Designing a minibinder for a bacterial copper(I)-binding protein

Methionine, with its flexible, sulfur-bearing side chain, recurs along one stretch of this target, a copper(I)-binding protein from Pseudomonadota. The sequence shown may be one domain of the protein.

Target: MRVVAVLLALSAGCAHAADIEVVAPWTRATVRLLKVSSAYMELRSAQGATLVGASSPVAGSVELHEMRMEGDLMKMRFVPRLPLPAGKSVALTPGGYHLMLYDLKQQLQEGTRVPIRLDFEISGGGRESLQIQAEVRPLR

Starting binder, 70 residues: QNGNRIVLFARLSKSGDDSFNVKIYRPDDDLYSQFEVEASDFEELYEAIVKTLDEQGIPYDSINLDYYEQ

Folding the sequences together gives this model.
């Protein structure tokens, strides 16, 4: 008699918790004199999302950029919104999409981790944020 | 001030065990400088690049390193 009402309420919330996956986030090590680095990762949204912002406590700002080489011309642009089509992986890689970490407040040392907050617009109109830990890697 | 907005990109390719070919770019510009440096670790590499840019009189606020294996 009252069992039916309870079952409908339980199914509505679970799908959002697992929608966005961040795989192998990493950033390049720096020396104390350098105030910039880049971060890379794979992003996947099962239902579809858009990356719309990023920040980190170790940087003054974090921006999404796209780089393309046309011969010896380096083209680079700010990307305010990066779509994550449902069920497809989107890569942030050297020579492509990447996060720029500007005005670093500390040296990024190999073997440590950098917290990065990623902000998403999700399918259905909401917003979600994820905190990830980017591995600081050496050059190579 | 929000700091460094003029960022040079140093694209590296390894030319030997401790040798690197370095190409310097400004965003939306052609190749700005190219040189070789010797370095056996990460800090030596950064220091060699900085030294070379200073010797060439190339102004910059920051350098982003990008490794590009040949």
């Amino acid at each position: 008699m009252r069992v039916v009402a309870v079952l409908l309420a339980l199914s509505a919330g679970c799908a959002h918790a697992a929608d966005i996956e961040v795989v192998a986030p990493w950033t390049r090590a720096t020396v104390r004199l350098l105030k910039v680095s880049s971060a890379y990762m794979e992003l996947r949204s099962a239902q579809g999302a858009t990356l719309v912002g990023a920040s980190s406590p170790v940087a003054g700002s974090v921006e999404l950029h796209e780089m393309r080489m046309e011969g010896d011309l380096m083209k680079m642009r700010f990307v305010p919104r990066l779509p994550l089509p449902a069920g497809k992986s989107v890569a942030l890689t050297p020579g492509g999409y990447h996060l720029m970490l500007y005005d670093l407040k500390q040296q990024l040392q190999e073997g440590t981790r950098v917290p990065i907050r990623l902000d998403f617009e999700i399918s259905g109109g909401g917003r979600e944020s994820l905190q990830i830990q980017a591995e600081v890697r050496p050059l190579r | 001030q929000n700091g460094n907005r003029i960022v040079l990109f140093a694209r590296l390719s390894k030319s030997g065990d401790d040798s690197f070919n370095v190409k310097i770019y400004r965003p939306d510009d052609d190749l700005y400088s190219q040189f070789e440096v010797e370095a056996s670790d990460f800090e030596e590499l950064y220091e060699a690049i900085v030294k070379t840019l200073d010797e060439q009189g190339i102004p910059y606020d920051s350098i982003n390193l990008d490794y590009y294996e040949q």

All structures and binding outcomes here are computed estimates, and none has been measured. Each variant makes one or two changes to the current lead, the best binder so far, and is compared with it. The first lead is the starting binder, which the model cannot place reliably on the target.

Variant 1. What does F42M+Y67R do, replacing aromatic residues in the binder's first helix and in a loop, neither with a known target partner? Prediction: The variant scores below the starting binder. Its position is just as uncertain, so no contact explains the drop.

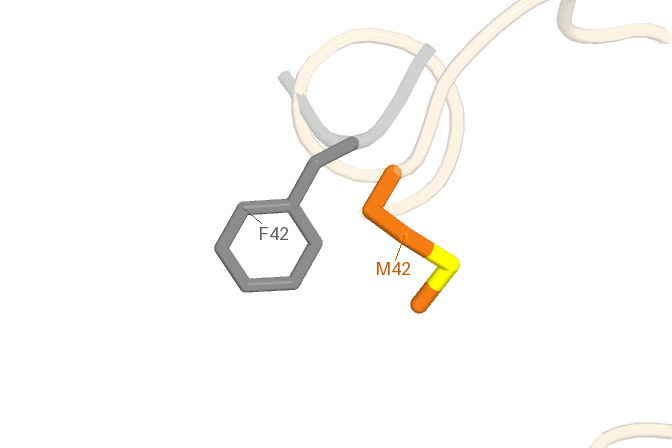
Close-up of F42M, with the old side chain gray and the new one orange; target residues, blue in these close-ups, are too distant to be drawn. These views use one predicted model apiece and draw its polar contacts as dashes; the text follows the consensus of the predictions, so the two can differ.

Variant 2. How does F9Y+Y25I fare, adding a hydroxyl in the binder's first strand and removing a ring from its second, again with no known contacts to lose? Prediction: It is predicted to bind worse. No dependable binding mode emerges, which leaves the cause open.

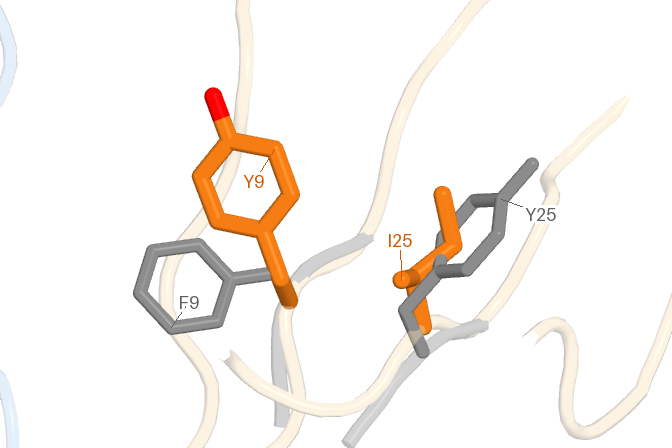
Close-up of F9Y+Y25I, with no target residue near enough to be drawn.

Variant 3. What follows from D30R, a charge reversal at a third-strand position with no established partner? Prediction: The variant underperforms in silico. The arginine alone does not settle the binder on the target, and the starting sequence remains the lead.

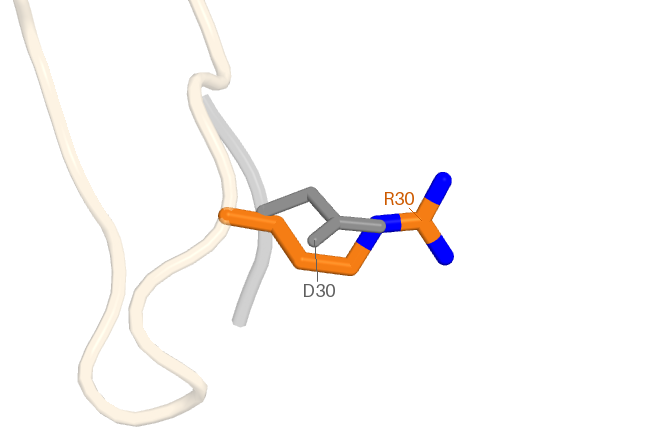
Close-up of D30R, with no target residue in range.

Variant 4. What about D30R+N64F, which also replaces a polar fifth-strand residue, so far without defined contacts, by an aromatic one? Prediction: The modelled interface improves greatly, and both changes are carried forward. The binder now has a defined position, with F64 against the target's V36, S37, S38 and M100, and R30 against its L73. Since D30R alone does not help, N64F appears decisive, probably by covering a partly hydrophobic patch with a broad ring. Whether R30 assists it is unknown.

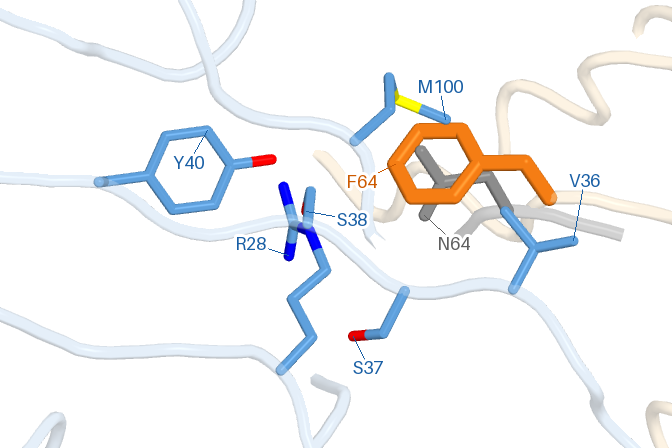
Close-up of N64F with target residues R28, V36, S37, S38, Y40 and M100.

Variant 5. How does F64H compare, putting a different ring where phenylalanine meets the target's V36, S37, S38 and M100? Prediction: It scores far below the current lead, and the binder can no longer be placed reliably. Histidine is smaller and more polar, which suggests that this patch needs hydrophobic surface as well as a flat shape.

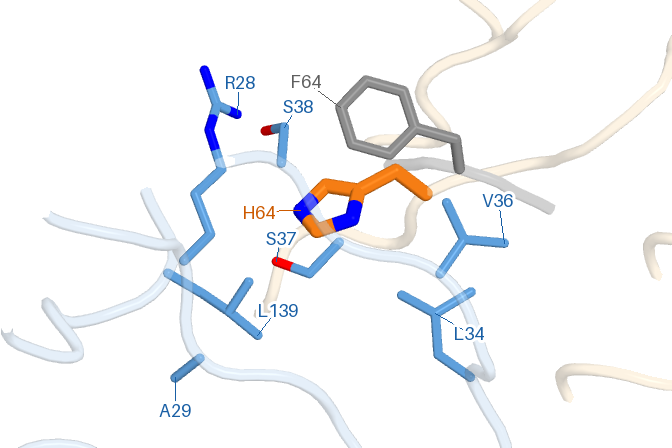
Close-up of F64H with target residues including L34, V36, S37 and S38.

Variant 6. The binder's F42 rests on the target's V31 and L139, while its Y67 lies against R140 and hydrogen-bonds through its backbone to R28. What does F42K+Y67I do? Prediction: The variant is predicted to bind much worse, with no settled position. A charge among hydrophobic neighbours could be responsible, as could the loss of the ring beside R140; the pair cannot be separated.

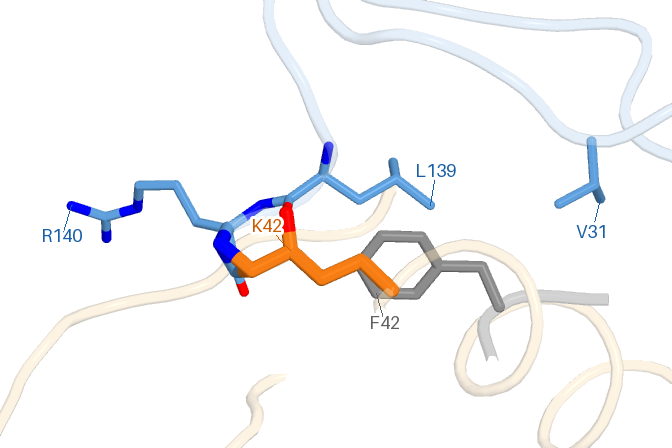
Close-up of F42K with target residues V31, L139 and R140.

Variant 7. The binder's I63, in the fifth strand, only grazes the target's L34 and V36. What happens with its isomer, in I63L? Prediction: The modelled interface deteriorates sharply and loses its defined arrangement. Such light contacts do not explain this. Isoleucine's branching near the backbone favours strands, so it may help hold the neighbouring F64 in place.

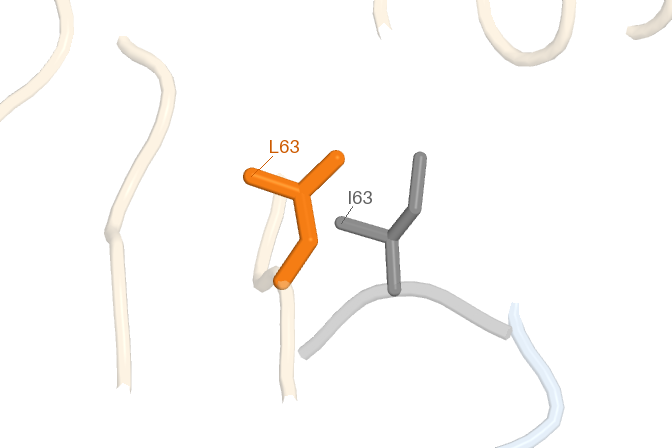
Close-up of I63L, with no target residue close enough to show.

Variant 8. What is the effect of F9E, where the binder's first strand presses a ring against the target's M74, M76 and M100? Prediction: The variant underperforms by a wide margin in silico, and its placement becomes uncertain. Methionines mould well around aromatic rings but offer little to a carboxylate, which would probably have to shed water without gaining a partner.

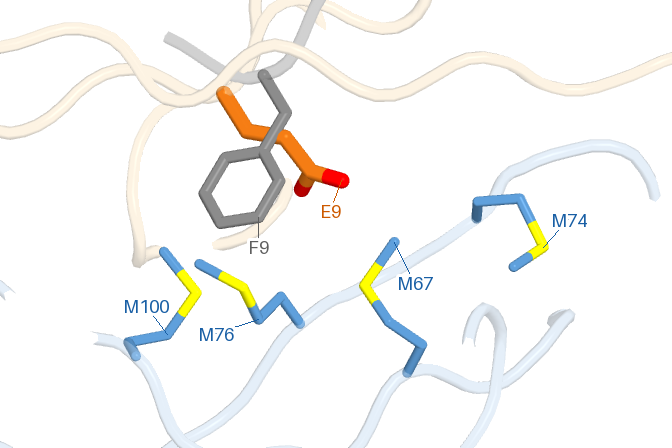
Close-up of F9E with target residues M67, M74, M76 and M100.

Variant 9. The binder's V7 brushes the target's V36 and Y102, and its L31 touches D72 and shares a backbone hydrogen bond with it. How does V7R+L31K fare? Prediction: It is predicted to bind far worse, with no trustworthy arrangement. Although the target's D72 and D103 offer negative charge nearby, either long cationic side chain might disturb local packing or the binder's fold.

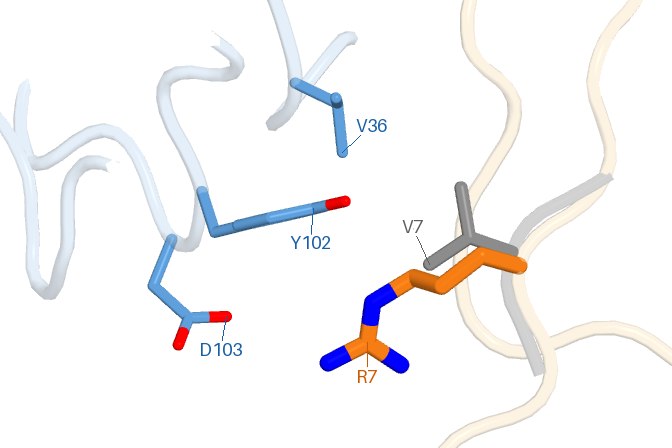
Close-up of V7R with target residues V36, Y102 and D103.

Variant 10. What comes of Y46E, where a tyrosine in the binder's first helix lies against the target loop residues V31, L33 and L34? Prediction: The variant scores far below the current lead. Yet E46 touches all three residues and adds hydrogen bonds to the backbone of L33 and L34. Those bonds apparently cannot repay the loss of a broad ring and the cost of placing a charge against a hydrophobic loop.

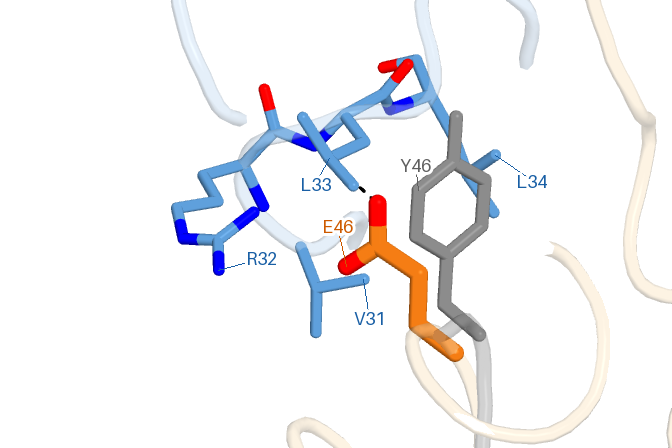
Close-up of Y46E with target residues V31, R32, L33 and L34.

Variant 11. The binder's F64 covers the target's V36, S37, S38 and M100, and its L65 meets L34 and L139. What does F64I+L65H do? Prediction: The modelled interface deteriorates greatly, and the binder shifts. I64 keeps only M100, while H65 turns to the target's R28 and R140, hydrogen-bonding to both. The binder's R5 and V7 gain contacts, but its F9, R11 and Y46 lose the target's M100, M74 and L33, respectively. Together, the changes seem to dislodge several hydrophobic contacts.

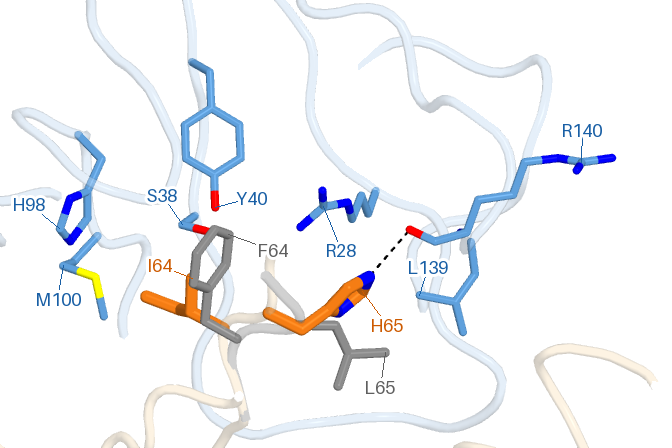
Close-up of F64I+L65H with target residues including R28, S38, M100, L139 and R140.

Variant 12. The binder's D29 shares a backbone hydrogen bond with the target's M74, and its L65 still meets L34 and L139. What is the result of D29Q+L65I? Prediction: The variant outperforms the current lead in silico, and both changes are kept. The new residues have the same partners as the old, so the contacts do not explain the gain. Glutamine and isoleucine each suit strands better than the residues they replace, and either could steady the binder.

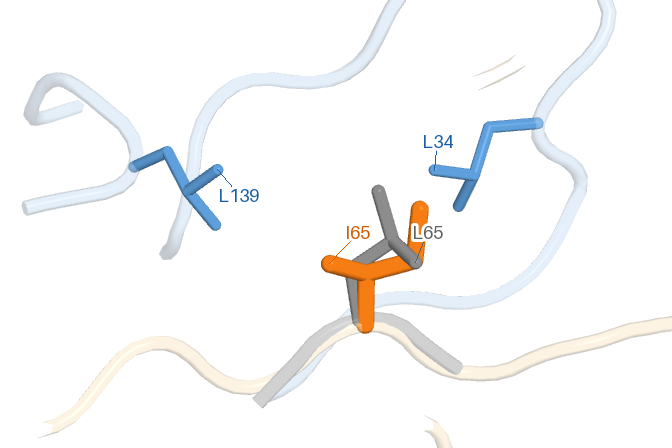
Close-up of L65I with target residues L34 and L139.

Variant 13. The binder's E43, in the first helix, leans on the target's V31. How does the uncharged side chain of E43M compare? Prediction: It is predicted to bind much worse, and the model no longer finds a reliable position. The contact with valine does not account for this. Glutamate may support the helix or suit the nearby target R32, though no salt bridge is seen.

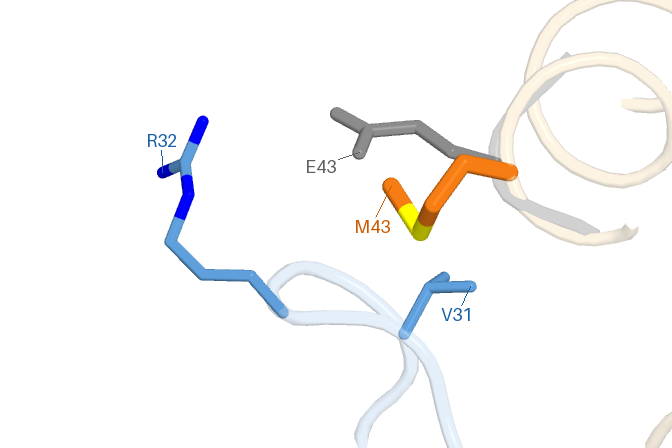
Close-up of E43M with target residues V31 and R32.

Variant 14. What does L45F do, enlarging a helix residue that only just reaches the target's L139? Prediction: The variant scores far below the current lead. F45 makes no lasting contact with the target, and the binder's F42 loses the target's L34. The extra bulk may nudge the helix out of its fit.

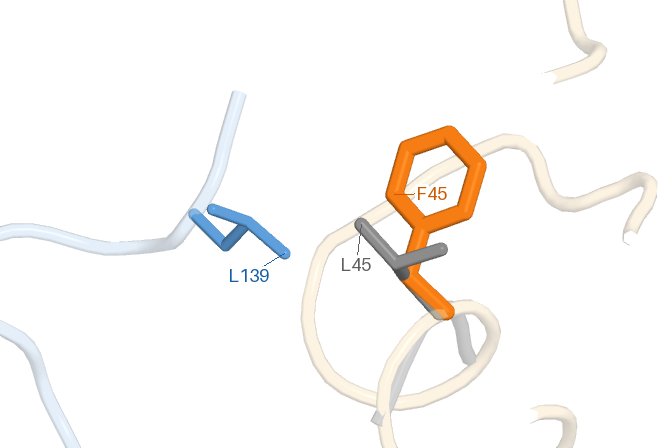
Close-up of L45F with target residue L139.

Variant 15. What about E43A+F64L, trimming both the binder's glutamate beside the target's V31 and its ring over V36, S37, S38 and M100? Prediction: It underperforms heavily in silico. A43 merely skims L139, and L64 loses V36. The binder's I65 gains a backbone hydrogen bond to the target's R28, but its V7, D28 and F42 lose Y102, M76 and L34, respectively. Leucine may cover too little of the patch, but replacing E43 is also costly in variant 13, so either change could be responsible.

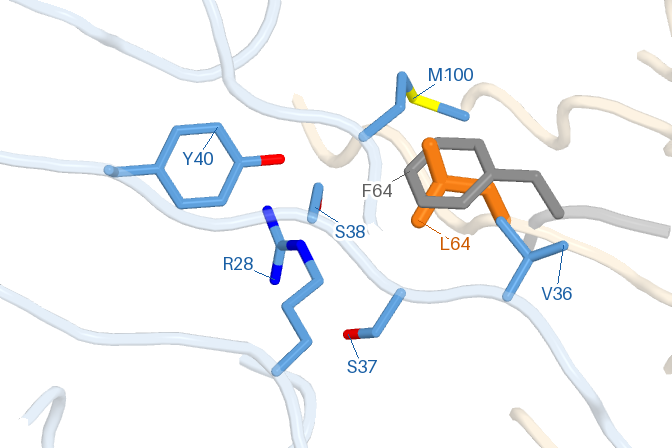
Close-up of F64L with target residues including V36, S37, S38 and M100.

Variant 16. The binder's R11, in the first strand, lies against the target's M69 and M74. What follows from R11F? Prediction: The variant is predicted to bind better and becomes the current lead. F11 meets M67 and M74, and a nonpolar ring probably suits these methionines better than a charge does. Elsewhere, the binder's L12 reaches the target's L139, Y68 reaches M67, and Y67 hydrogen-bonds to the backbone of R140. The binder's D28 and I65 stop resting on M76 and L139, respectively.

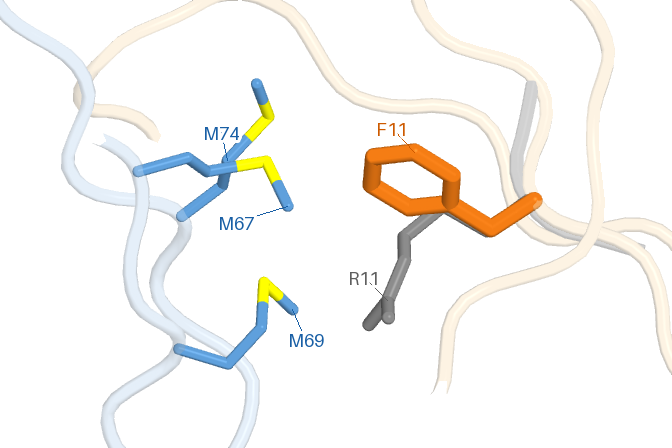
Close-up of R11F with target residues M67, M69 and M74.

Variant 17. The binder's loop residue P27 lightly touches the target's M74 and M76. Its D28 pairs backbone to backbone with M74 and also hydrogen-bonds to the backbone of M76. How does P27A+D28G fare? Prediction: It scores about level with the current lead, which stays. A27 makes the same light contacts, and G28 keeps the M74 bond while losing the one to M76. The backbone pairing seems to matter more here than the side chains.

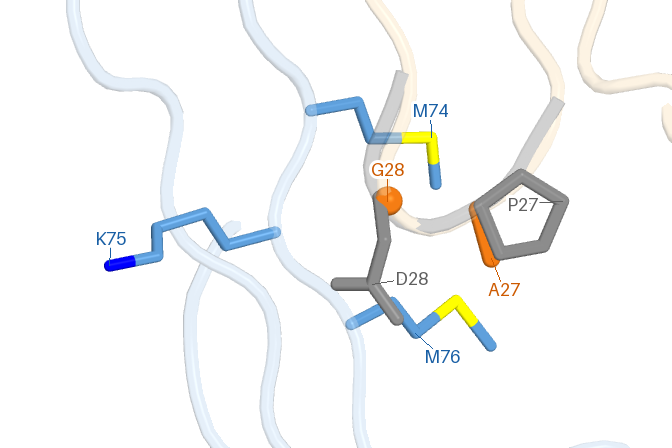
Close-up of P27A+D28G with target residues M74, K75 and M76.

Variant 18. The binder's F11 sits against the target's M67 and M74, and its I65 against L34. What does F11Y+I65R do? Prediction: The modelled interface deteriorates severely, leaving no dependable position. The hydroxyl may be unwelcome among methionines, or the arginine may suit neither L34 nor the target's positive R28 and R140. This variant cannot distinguish the two.

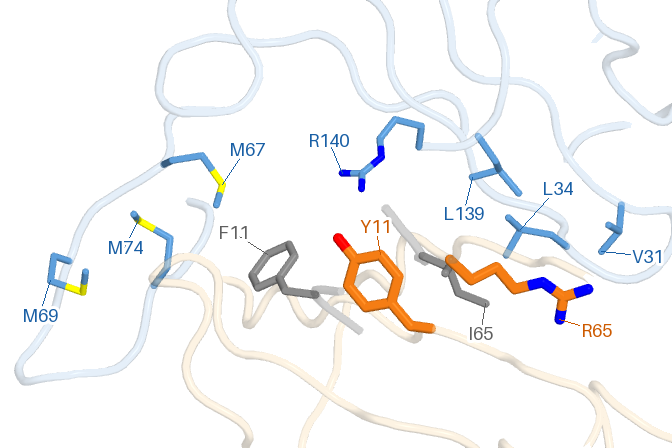
Close-up of F11Y+I65R with target residues including L34, M67, M74, L139 and R140.

Variant 19. The binder's loop residue R5 forms a salt bridge with the target's D103, and its D28 hydrogen-bonds to the backbones of M74 and M76. What is the effect of R5K+D28G? Prediction: Computed binding is essentially unchanged, and the current lead stays. K5 preserves the salt bridge, suggesting that either positive side chain serves. G28 again keeps only the backbone bond to M74.

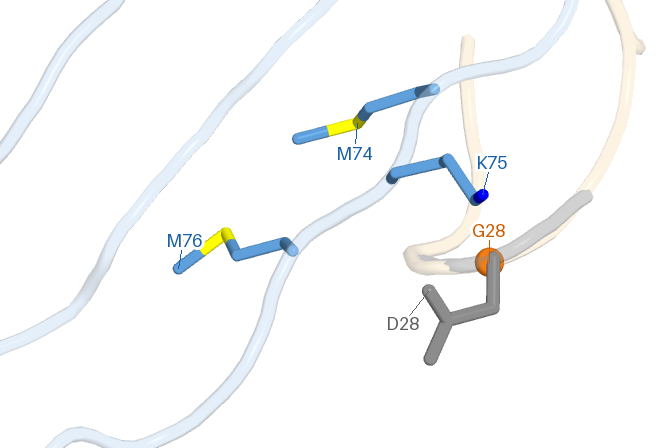
Close-up of D28G with target residues M74, K75 and M76.

The best design is variant 16, which carries R11F+D29Q+D30R+N64F+L65I. It is predicted to bind far better than the starting binder, and its interface is modelled with confidence.

Final binder: QNGNRIVLFAFLSKSGDDSFNVKIYRPDQRLYSQFEVEASDFEELYEAIVKTLDEQGIPYDSIFIDYYEQ

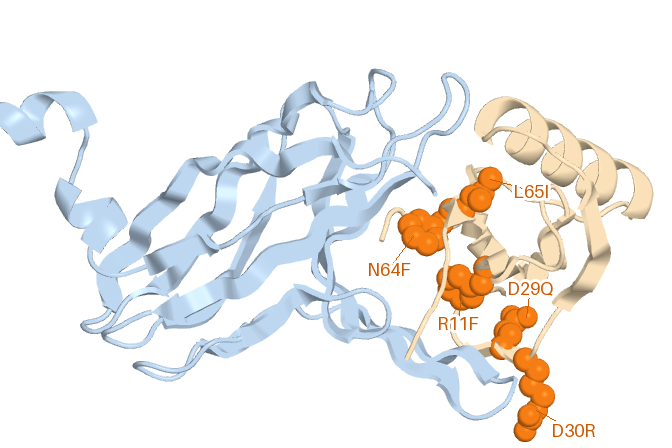
The whole final complex, with the target pale blue, the binder pale orange and the side chains that differ from the start as orange spheres.

The predictions favor a binder that lays aromatic rings on three parts of this target. Phenylalanine at binder position 64 covers the target's V36, S37, S38 and M100. Phenylalanines at 9 and 11 fit among its M67, M74, M76 and M100. From the helix, F42 and Y46 share the target loop containing V31, L33 and L34. The evidence is clearest at 9, 11, 46 and 64, where single changes isolate the effect.

Around these rings, the preferred model pairs the backbone of binder residues 28, 29 and 31 with the target's M74 and D72, an arrangement that tolerates glycine at 28. The binder's I65 meets the target's L34, and its Y67 meets L139 and R140. Salt bridges join binder R5, R30 and D66 to target D103, D72 and R28, respectively, and lysine appears to serve equally well at 5.

The predictions argue against charged or small polar replacements for the rings, even when they add hydrogen bonds. They also discourage adding hydrophobic bulk indiscriminately, and favor keeping the binder's E43, L45 and I63, which touch little of the target but may hold the main contacts in place.